# Editing a minibinder against an HNH endonuclease

The target was an HNH endonuclease from Hyphomicrobiales.

Target sequence: MPKLRRLRDDAYNRQDGHCWYCGRLMSPADGIDSSRCTAEHLLPQCEGGKDKRDNVVAACWLCNSRRHRRKVPLSPEAYYIHVRALIAEGRWHVRCWMPDRILS

Starting binder sequence: NFTPEQLDILETGYLELRGGFRSGGSSSKLDFLKKKGMSDAEIKEILAIIEKKYDESGDDDAEIEEVVDKMTPEEKKKLEKLLVVLQEYRKANQ

The predicted pose of the binder on its target:
Amino acid sequence: MPKLRRLRDDAYNRQDGHCWYCGRLMSPADGIDSSRCTAEHLLPQCEGGKDKRDNVVAACWLCNSRRHRRKVPLSPEAYYIHVRALIAEGRWHVRCWMPDRILS
Amino acid sequence: NFTPEQLDILETGYLELRGGFRSGGSSSKLDFLKKKGMSDAEIKEILAIIEKKYDESGDDDAEIEEVVDKMTPEEKKKLEKLLVVLQEYRKANQ
Repeated sequence: MPKLRRLRDDAYNRQDGHCWYCGRLMSPADGIDSSRCTAEHLLPQCEGGKDKRDNVVAACWLCNSRRHRRKVPLSPEAYYIHVRALIAEGRWHVRCWMPDRILS
Repeated sequence: NFTPEQLDILETGYLELRGGFRSGGSSSKLDFLKKKGMSDAEIKEILAIIEKKYDESGDDDAEIEEVVDKMTPEEKKKLEKLLVVLQEYRKANQ
């Protein structure tokens, strides 16, 4: 999947290395840390989402995995809002975290 | 009791191992655990304990601390066995 890797890395650079969901700095995609960079489709492929620049963001592995663990699914955009609300309440625990306030 | 770093290792390991089994794909962690002598049945048992505690919380956003706090001492011993091997995996791959 060389095209998806390139889209991920491009999104990583556009986001200055920060996770699209939680805002923390991410580690390299080929590592083992929970902070490692992954590609995330905003519109899932099964719903017609394509491997295109405007549909791929960079998210840390933990946020991606926590979203997929949920029994009640949330879309990526809904999960973004949800994660930021949890961060504001002090209910989001990660090793390295960048507060949402810095980005606004 | 578990440190925040140990809890992160456990959550990360749980999510990765769970994903490996659910997708039918291979996982470096799963292969490593099996090489260290953990059977598929033993690994699945520990994952099922964690999953059950998440389900009992009724909260999709429960933190791993809450899940572990609901475990019996016997369940925690099984979790500690998994933790030791996951810590070895992390050390071998850093």

All structures and changes in binding described here were computed predictions, not measurements.

## E11→F + Y54→E

The E11→F + Y54→E variant was predicted to bind far less tightly than the template (the best design so far, here the starting binder). In binder helix 1, E11 had rested against target L62 and formed a salt bridge with target R66. Phenylalanine touched both but could not pair with the charge. In helix 3, E54 replaced tyrosine's packing against target R69 with a salt bridge, which evidently did not rescue the design. Neither edit was kept.

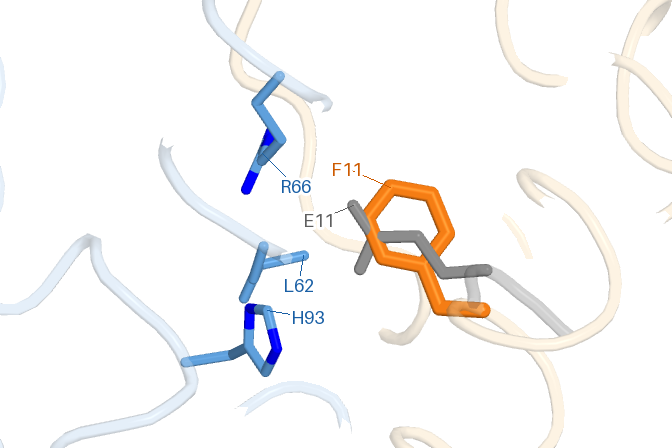
Binder E11→F, with the old side chain in gray, the new one in orange, and target L62, R66 and H93 in blue. Each close-up shows one of several predicted models, with close polar atoms joined by dashes; the text counts only contacts that most of the models share.

## D60→N + Y89→N

D60→N + Y89→N greatly weakened predicted binding and was discarded. Binder loop residue D60 had formed a salt bridge with target R70 and hydrogen bonds to the target backbone at K71 and V72. Asparagine, similar in shape but neutral, kept the bond to K71 and lost the bridge and the bond to V72. In binder helix 5, N89 gave up tyrosine's contact with target I32, and neighboring R90 disengaged from target I32 and D33.

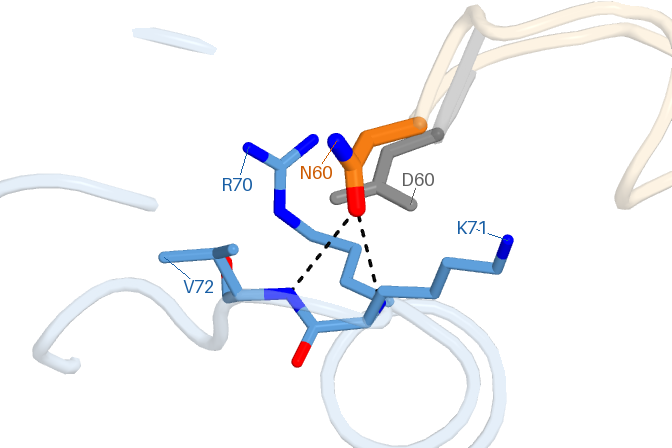
Binder D60→N with target R70, K71 and V72.

## E11→D + E65→D + R90→L

The E11→D + E65→D + R90→L variant bound much worse in the prediction and was dropped. Binder D11 still paired with target R66 but, being one carbon shorter, no longer reached target L62. Binder L90 lost the salt bridge to target D33 and only grazed I32, while binder D65 lost a marginal contact with target H93. Charge alone may have been insufficient at position 11, although the other edits could also have contributed.

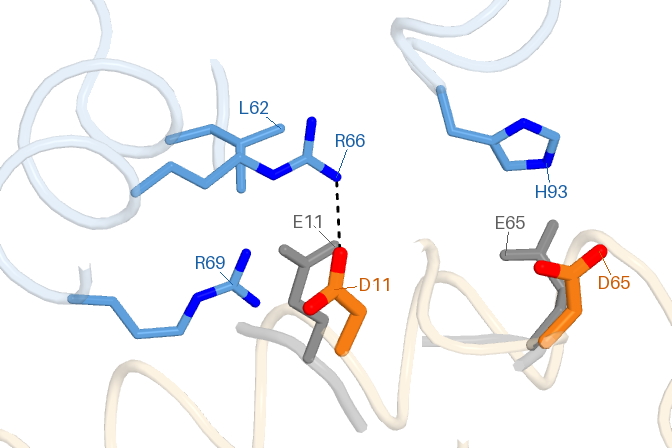
Binder E11→D and E65→D with target L62, R66, R69 and H93.

## P4→D + K29→H + E63→D

The P4→D + K29→H + E63→D variant was expected to bind more tightly than the template. In the binder loop, D63 stayed against target H93, lost the hydrogen bond to its backbone, and switched its salt bridge from target R66 to R95. Binder D4 also reached R95, whereas proline had made no stable contact. Binder H29 lay off the interface, and binder R90 lost its bridge to target D33. Placing acidic groups around R95 plausibly explained the gain, though no edit was tested alone. All three entered the template.

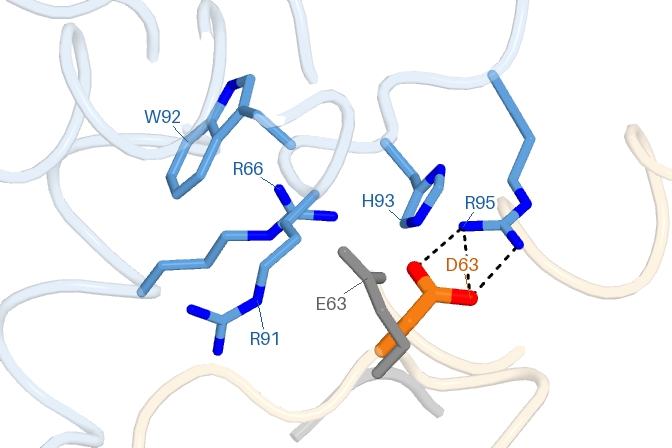
Binder E63→D with target R66, R91, H93 and R95.

## G19→Q + I50→F

G19→Q + I50→F improved predicted binding, and both edits were carried forward. Neither binder position, in helices 1 and 3 respectively, consistently touched the target before or after. Binder D8 gained contact with target C96, but the contacts otherwise left the result unexplained. Replacing a flexible glycine can stabilize a helix, so the benefit may have come through the binder's own fold.

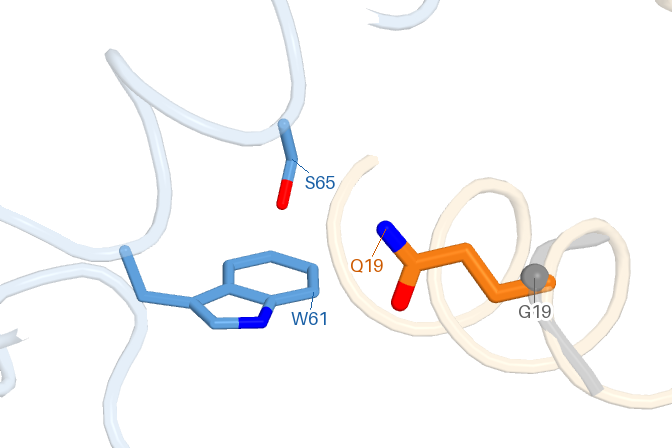
Binder G19→Q with target W61 and S65.

## E11→L + T12→V

The E11→L + T12→V variant was modelled as binding far worse and was not retained. Binder L11 still lay against target L62, and binder V12 against target W61. However, the salt bridge to target R66 disappeared, as did a hydrogen bond from binder D8 to target S34. Nonpolar packing apparently could not replace the polar interactions along helix 1.

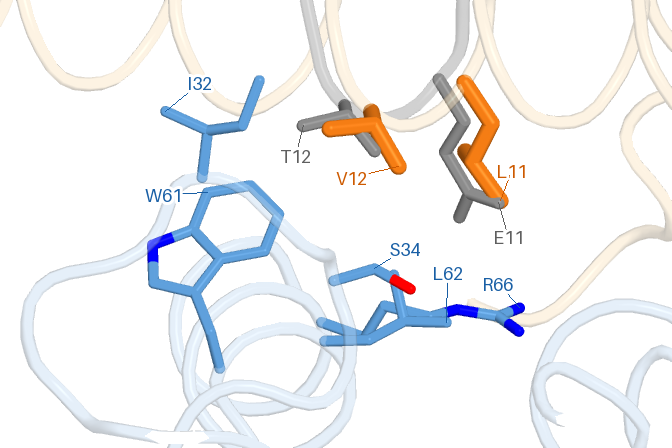
Binder E11→L and T12→V with target S34, W61, L62 and R66.

## D60→F + D61→K + N93→L

The D60→F + D61→K + N93→L variant was predicted to bind much less tightly than the template. Binder D61 had paired with target R70, hydrogen-bonded to H82 and touched L86; lysine instead put a positive charge near target R91. Binder F60 spread across target R67, R70, L74, Y79 and H82, while binder L93 kept the contact with target I32. The binder shifted, and losing the loop's salt bridges to R70 probably outweighed the added packing. The template stayed unchanged.

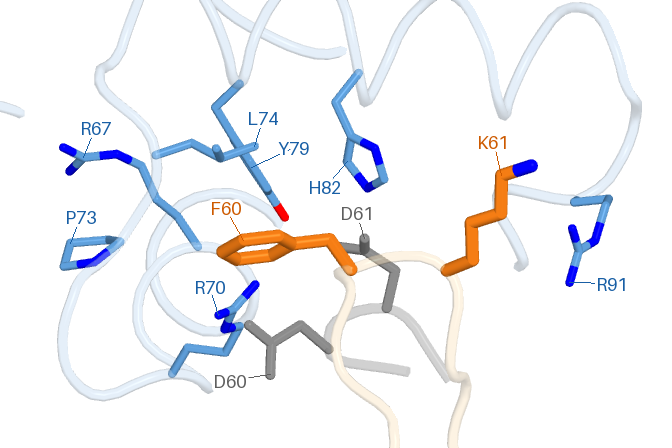
Binder D60→F and D61→K with target R67, R70, Y79, H82 and R91.

## E51→K + D60→H

E51→K + D60→H sharply reduced computed binding and was rejected. Binder H60 still touched target R70 but lacked aspartate's salt bridge and its hydrogen bonds to the target backbone at K71 and V72. In binder helix 3, K51 lost glutamate's bridge to target R69. Both edits removed negative charge facing a basic stretch of the target, a likely cause of the decline.

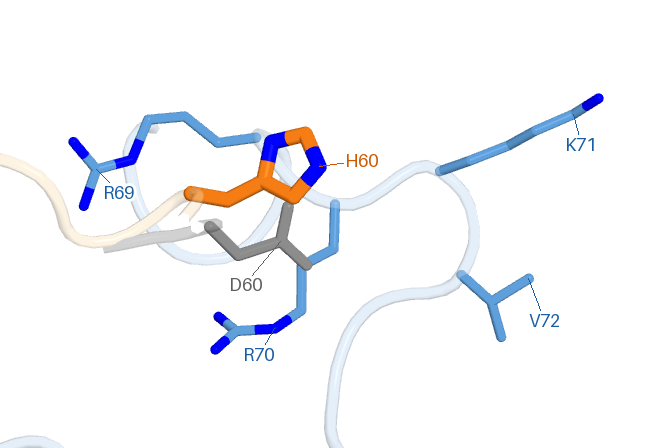
Binder D60→H with target R69, R70, K71 and V72.

## E11→I + D59→A + I64→A

The E11→I + D59→A + I64→A variant bound far worse in the model and was set aside. Binder I11 lost the salt bridge to target R66 and only brushed L62. The bridges from binder D59 to target R91 and from binder D4 to target R95 also disappeared. Binder A64 settled against target H93, but this small contact seemed a poor exchange for the charge pairs.

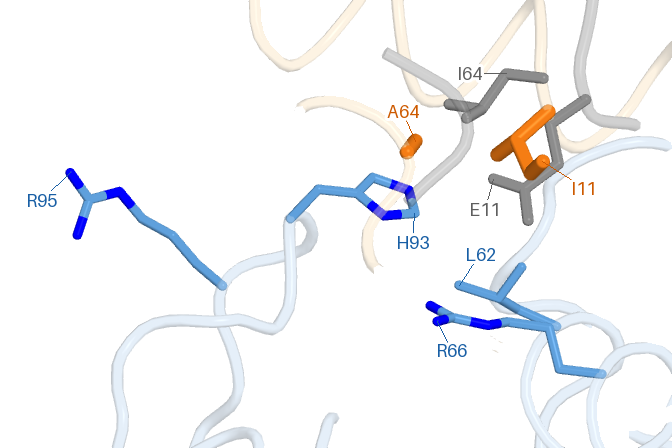
Binder E11→I and I64→A with target L62, R66, H93 and R95.

## L10→I + E51→D + K52→E

The L10→I + E51→D + K52→E variant was expected to bind about as tightly as the template, which it did not replace. Binder positions 10 and 52 had no lasting target contact in either form. The shorter D51 no longer reached target R69, suggesting that this salt bridge was dispensable and that D60→H had been the more costly half of E51→K + D60→H.

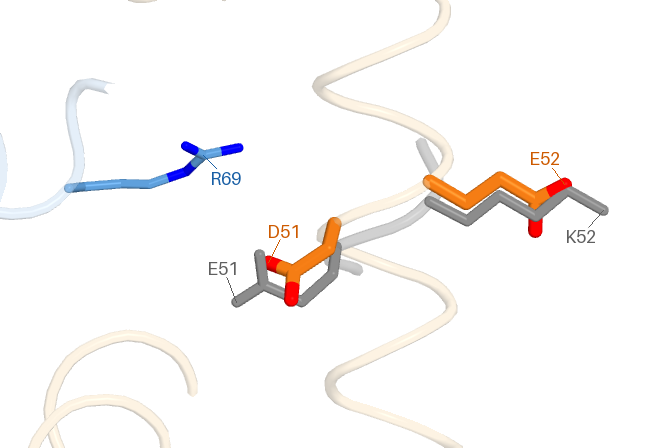
Binder E51→D and K52→E with target R69.

## E16→Q + N93→H

E16→Q + N93→H had no clear effect on predicted binding and was not adopted. In binder helix 1, Q16 lost the salt bridge to target R36 but remained against W61. Binder H93 touched target I32, as asparagine had. The charge pair with R36 therefore appeared to contribute little.

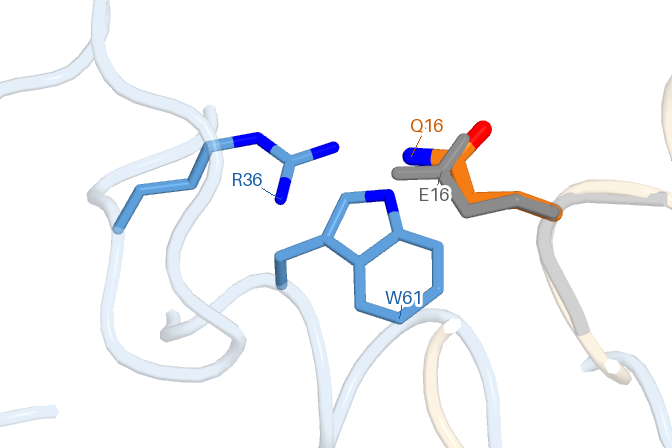
Binder E16→Q with target R36 and W61.

## T12→E + E16→Q + D60→P

The T12→E + E16→Q + D60→P variant was computed to bind much worse and was discarded. Binder E12 and Q16 both stayed against target W61. Binder P60 touched target R70, but its ring could supply neither the salt bridge nor the hydrogen bonds to the target backbone. Binder D55 also lost its bridge to target K71. Because E16→Q had been tolerated, proline was the likeliest cause, although T12→E could not be excluded.

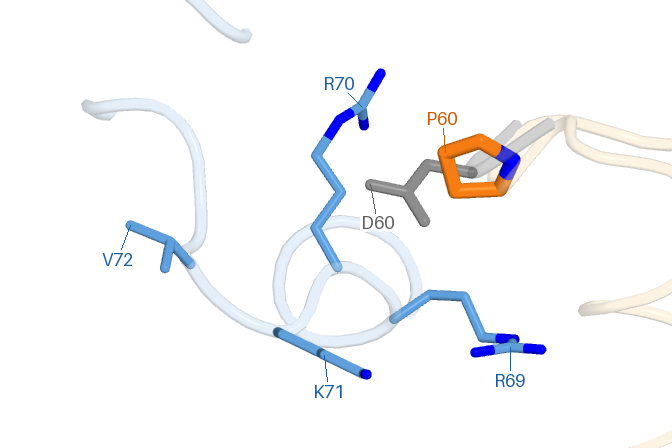
Binder D60→P with target R69, R70, K71 and V72.

## E16→Q + S57→T

The E16→Q + S57→T variant was predicted to bind roughly as tightly as the template, so neither edit was kept. Binder Q16 again retained contact with target W61 while losing the bridge to R36. Binder position 57, in helix 3, made no stable target contact as either serine or threonine.

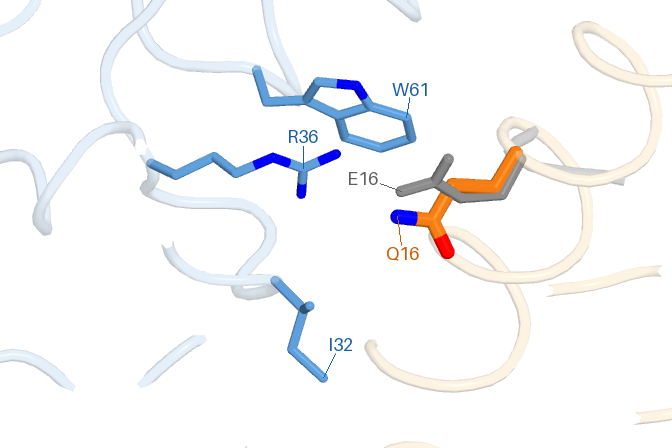
Binder E16→Q with target I32, R36 and W61.

## T3→S + E16→Q

T3→S + E16→Q left modelled binding essentially unchanged, and the template stood. Position 3, in the binder's N-terminal loop, remained off the interface. Binder Q16 once more lay against target W61 without pairing with R36, reinforcing the inference that this position did not need a charge.

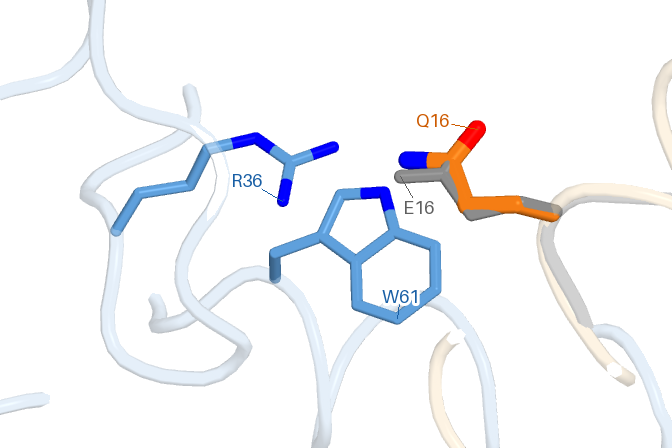
Binder E16→Q alongside target R36 and W61.

## I64→V + Y89→M + R90→H

The I64→V + Y89→M + R90→H variant bound about as well in the prediction and was not carried forward. Binder V64 only skimmed target R95, as isoleucine had. In binder helix 5, M89 made fuller contact with target I32 than tyrosine did in the template, and H90 preserved arginine's contact there. This nonpolar spot seemed to accept varied side chains.

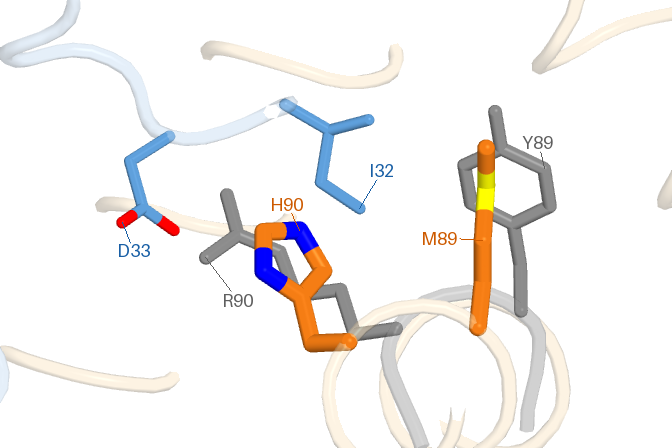
Binder Y89→M and R90→H with target I32 and D33.

## E16→L + D61→W

E16→L + D61→W severely weakened predicted binding and was dropped. Binder L16, like glutamine, kept target W61 and lost R36. In the binder loop, the new tryptophan contacted target R66, R67, R70, L74 and Y79 and still hydrogen-bonded to H82, but it could not form a salt bridge with R70. Binder D55 and D60 also lost polar bonds to target K71. The bulky ring probably disturbed the surrounding charged network more than its packing could offset.

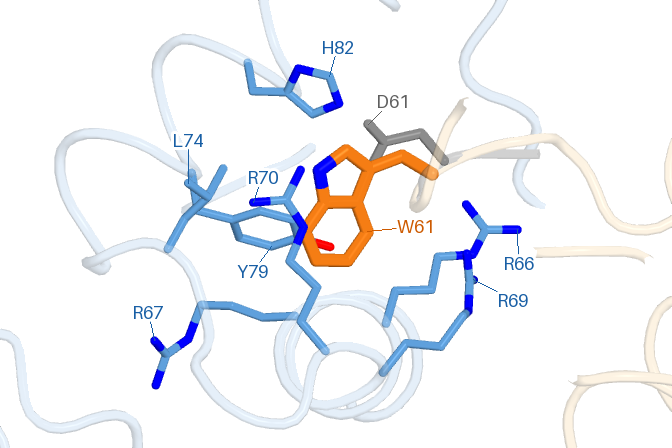
Binder D61→W with target R66, R67, R70, L74, Y79 and H82.

## D8→H + D61→A + E65→R

The D8→H + D61→A + E65→R variant was expected to bind less tightly than the template and was not kept. Binder H8 retained the hydrogen bond to target S34 but no longer touched R95 or C96. Binder A61 lost its hold on target R70, H82 and L86, and binder R65 lost glutamate's bridge to target R95. The binder shifted, allowing its Q19 to hydrogen-bond to target W61 and S65, which apparently did not make up for the missing acidic groups.

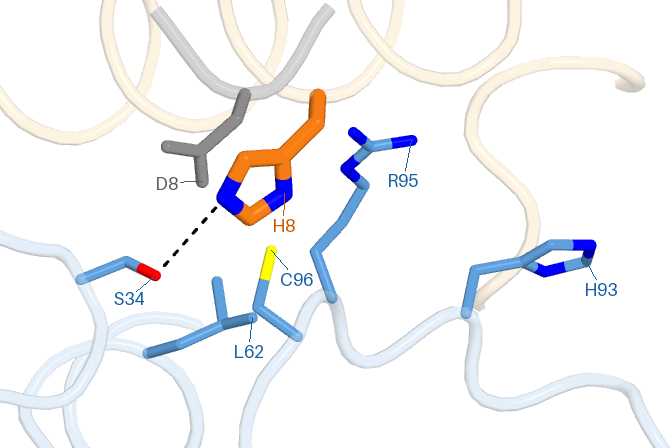
Binder D8→H with target S34, R95 and C96.

## The final design and what the predictions favored

The best design overall was P4→D + G19→Q + K29→H + I50→F + E63→D. It was predicted to bind better than the starting binder, and its interface was modelled with confidence.

Final binder sequence: NFTDEQLDILETGYLELRQGFRSGGSSSHLDFLKKKGMSDAEIKEILAIFEKKYDESGDDDADIEEVVDKMTPEEKKKLEKLLVVLQEYRKANQ

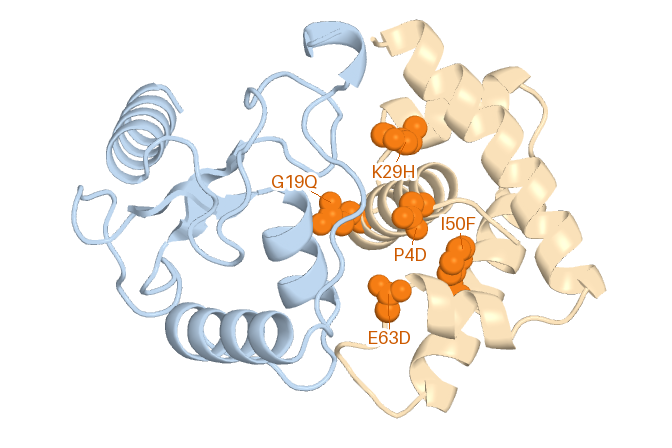
The final complex, with the target in pale blue, the binder in pale orange and the side chains that differ from the start as orange spheres.

The predictions favored an acidic binder face against this arginine-rich surface, centered on short carboxylates in the loop. Binder D60 paired with target R70 and bonded to the K71 and V72 backbone, while binder D61 engaged target R70, H82 and L86. In helix 1, binder E11 had both the charge for target R66 and the length to reach L62. Every design that replaced one of these three binder residues fared worse, although each also carried other edits.

Around them, binder D4, D63 and E65 paired with target R95, binder D59 with target R91, and binder D55 with target K71. Binder T12, L15 and E16 covered target W61, and binder Y14, L15 and Y54 lay against target R69. The charges at binder positions 16 and 51 appeared optional, and helix 5 tolerated several side chains that maintained contact with target I32. The gain from G19→Q + I50→F suggested that positions without direct contacts also mattered.

Overall, the predictions favored keeping glutamate at binder position 11, aspartate at 60 and 61, and acidic groups near target R95. They disfavored shortening or neutralizing E11 and replacing D60 or D61 with neutral, basic or bulky residues, even when an aromatic ring touched more of the target.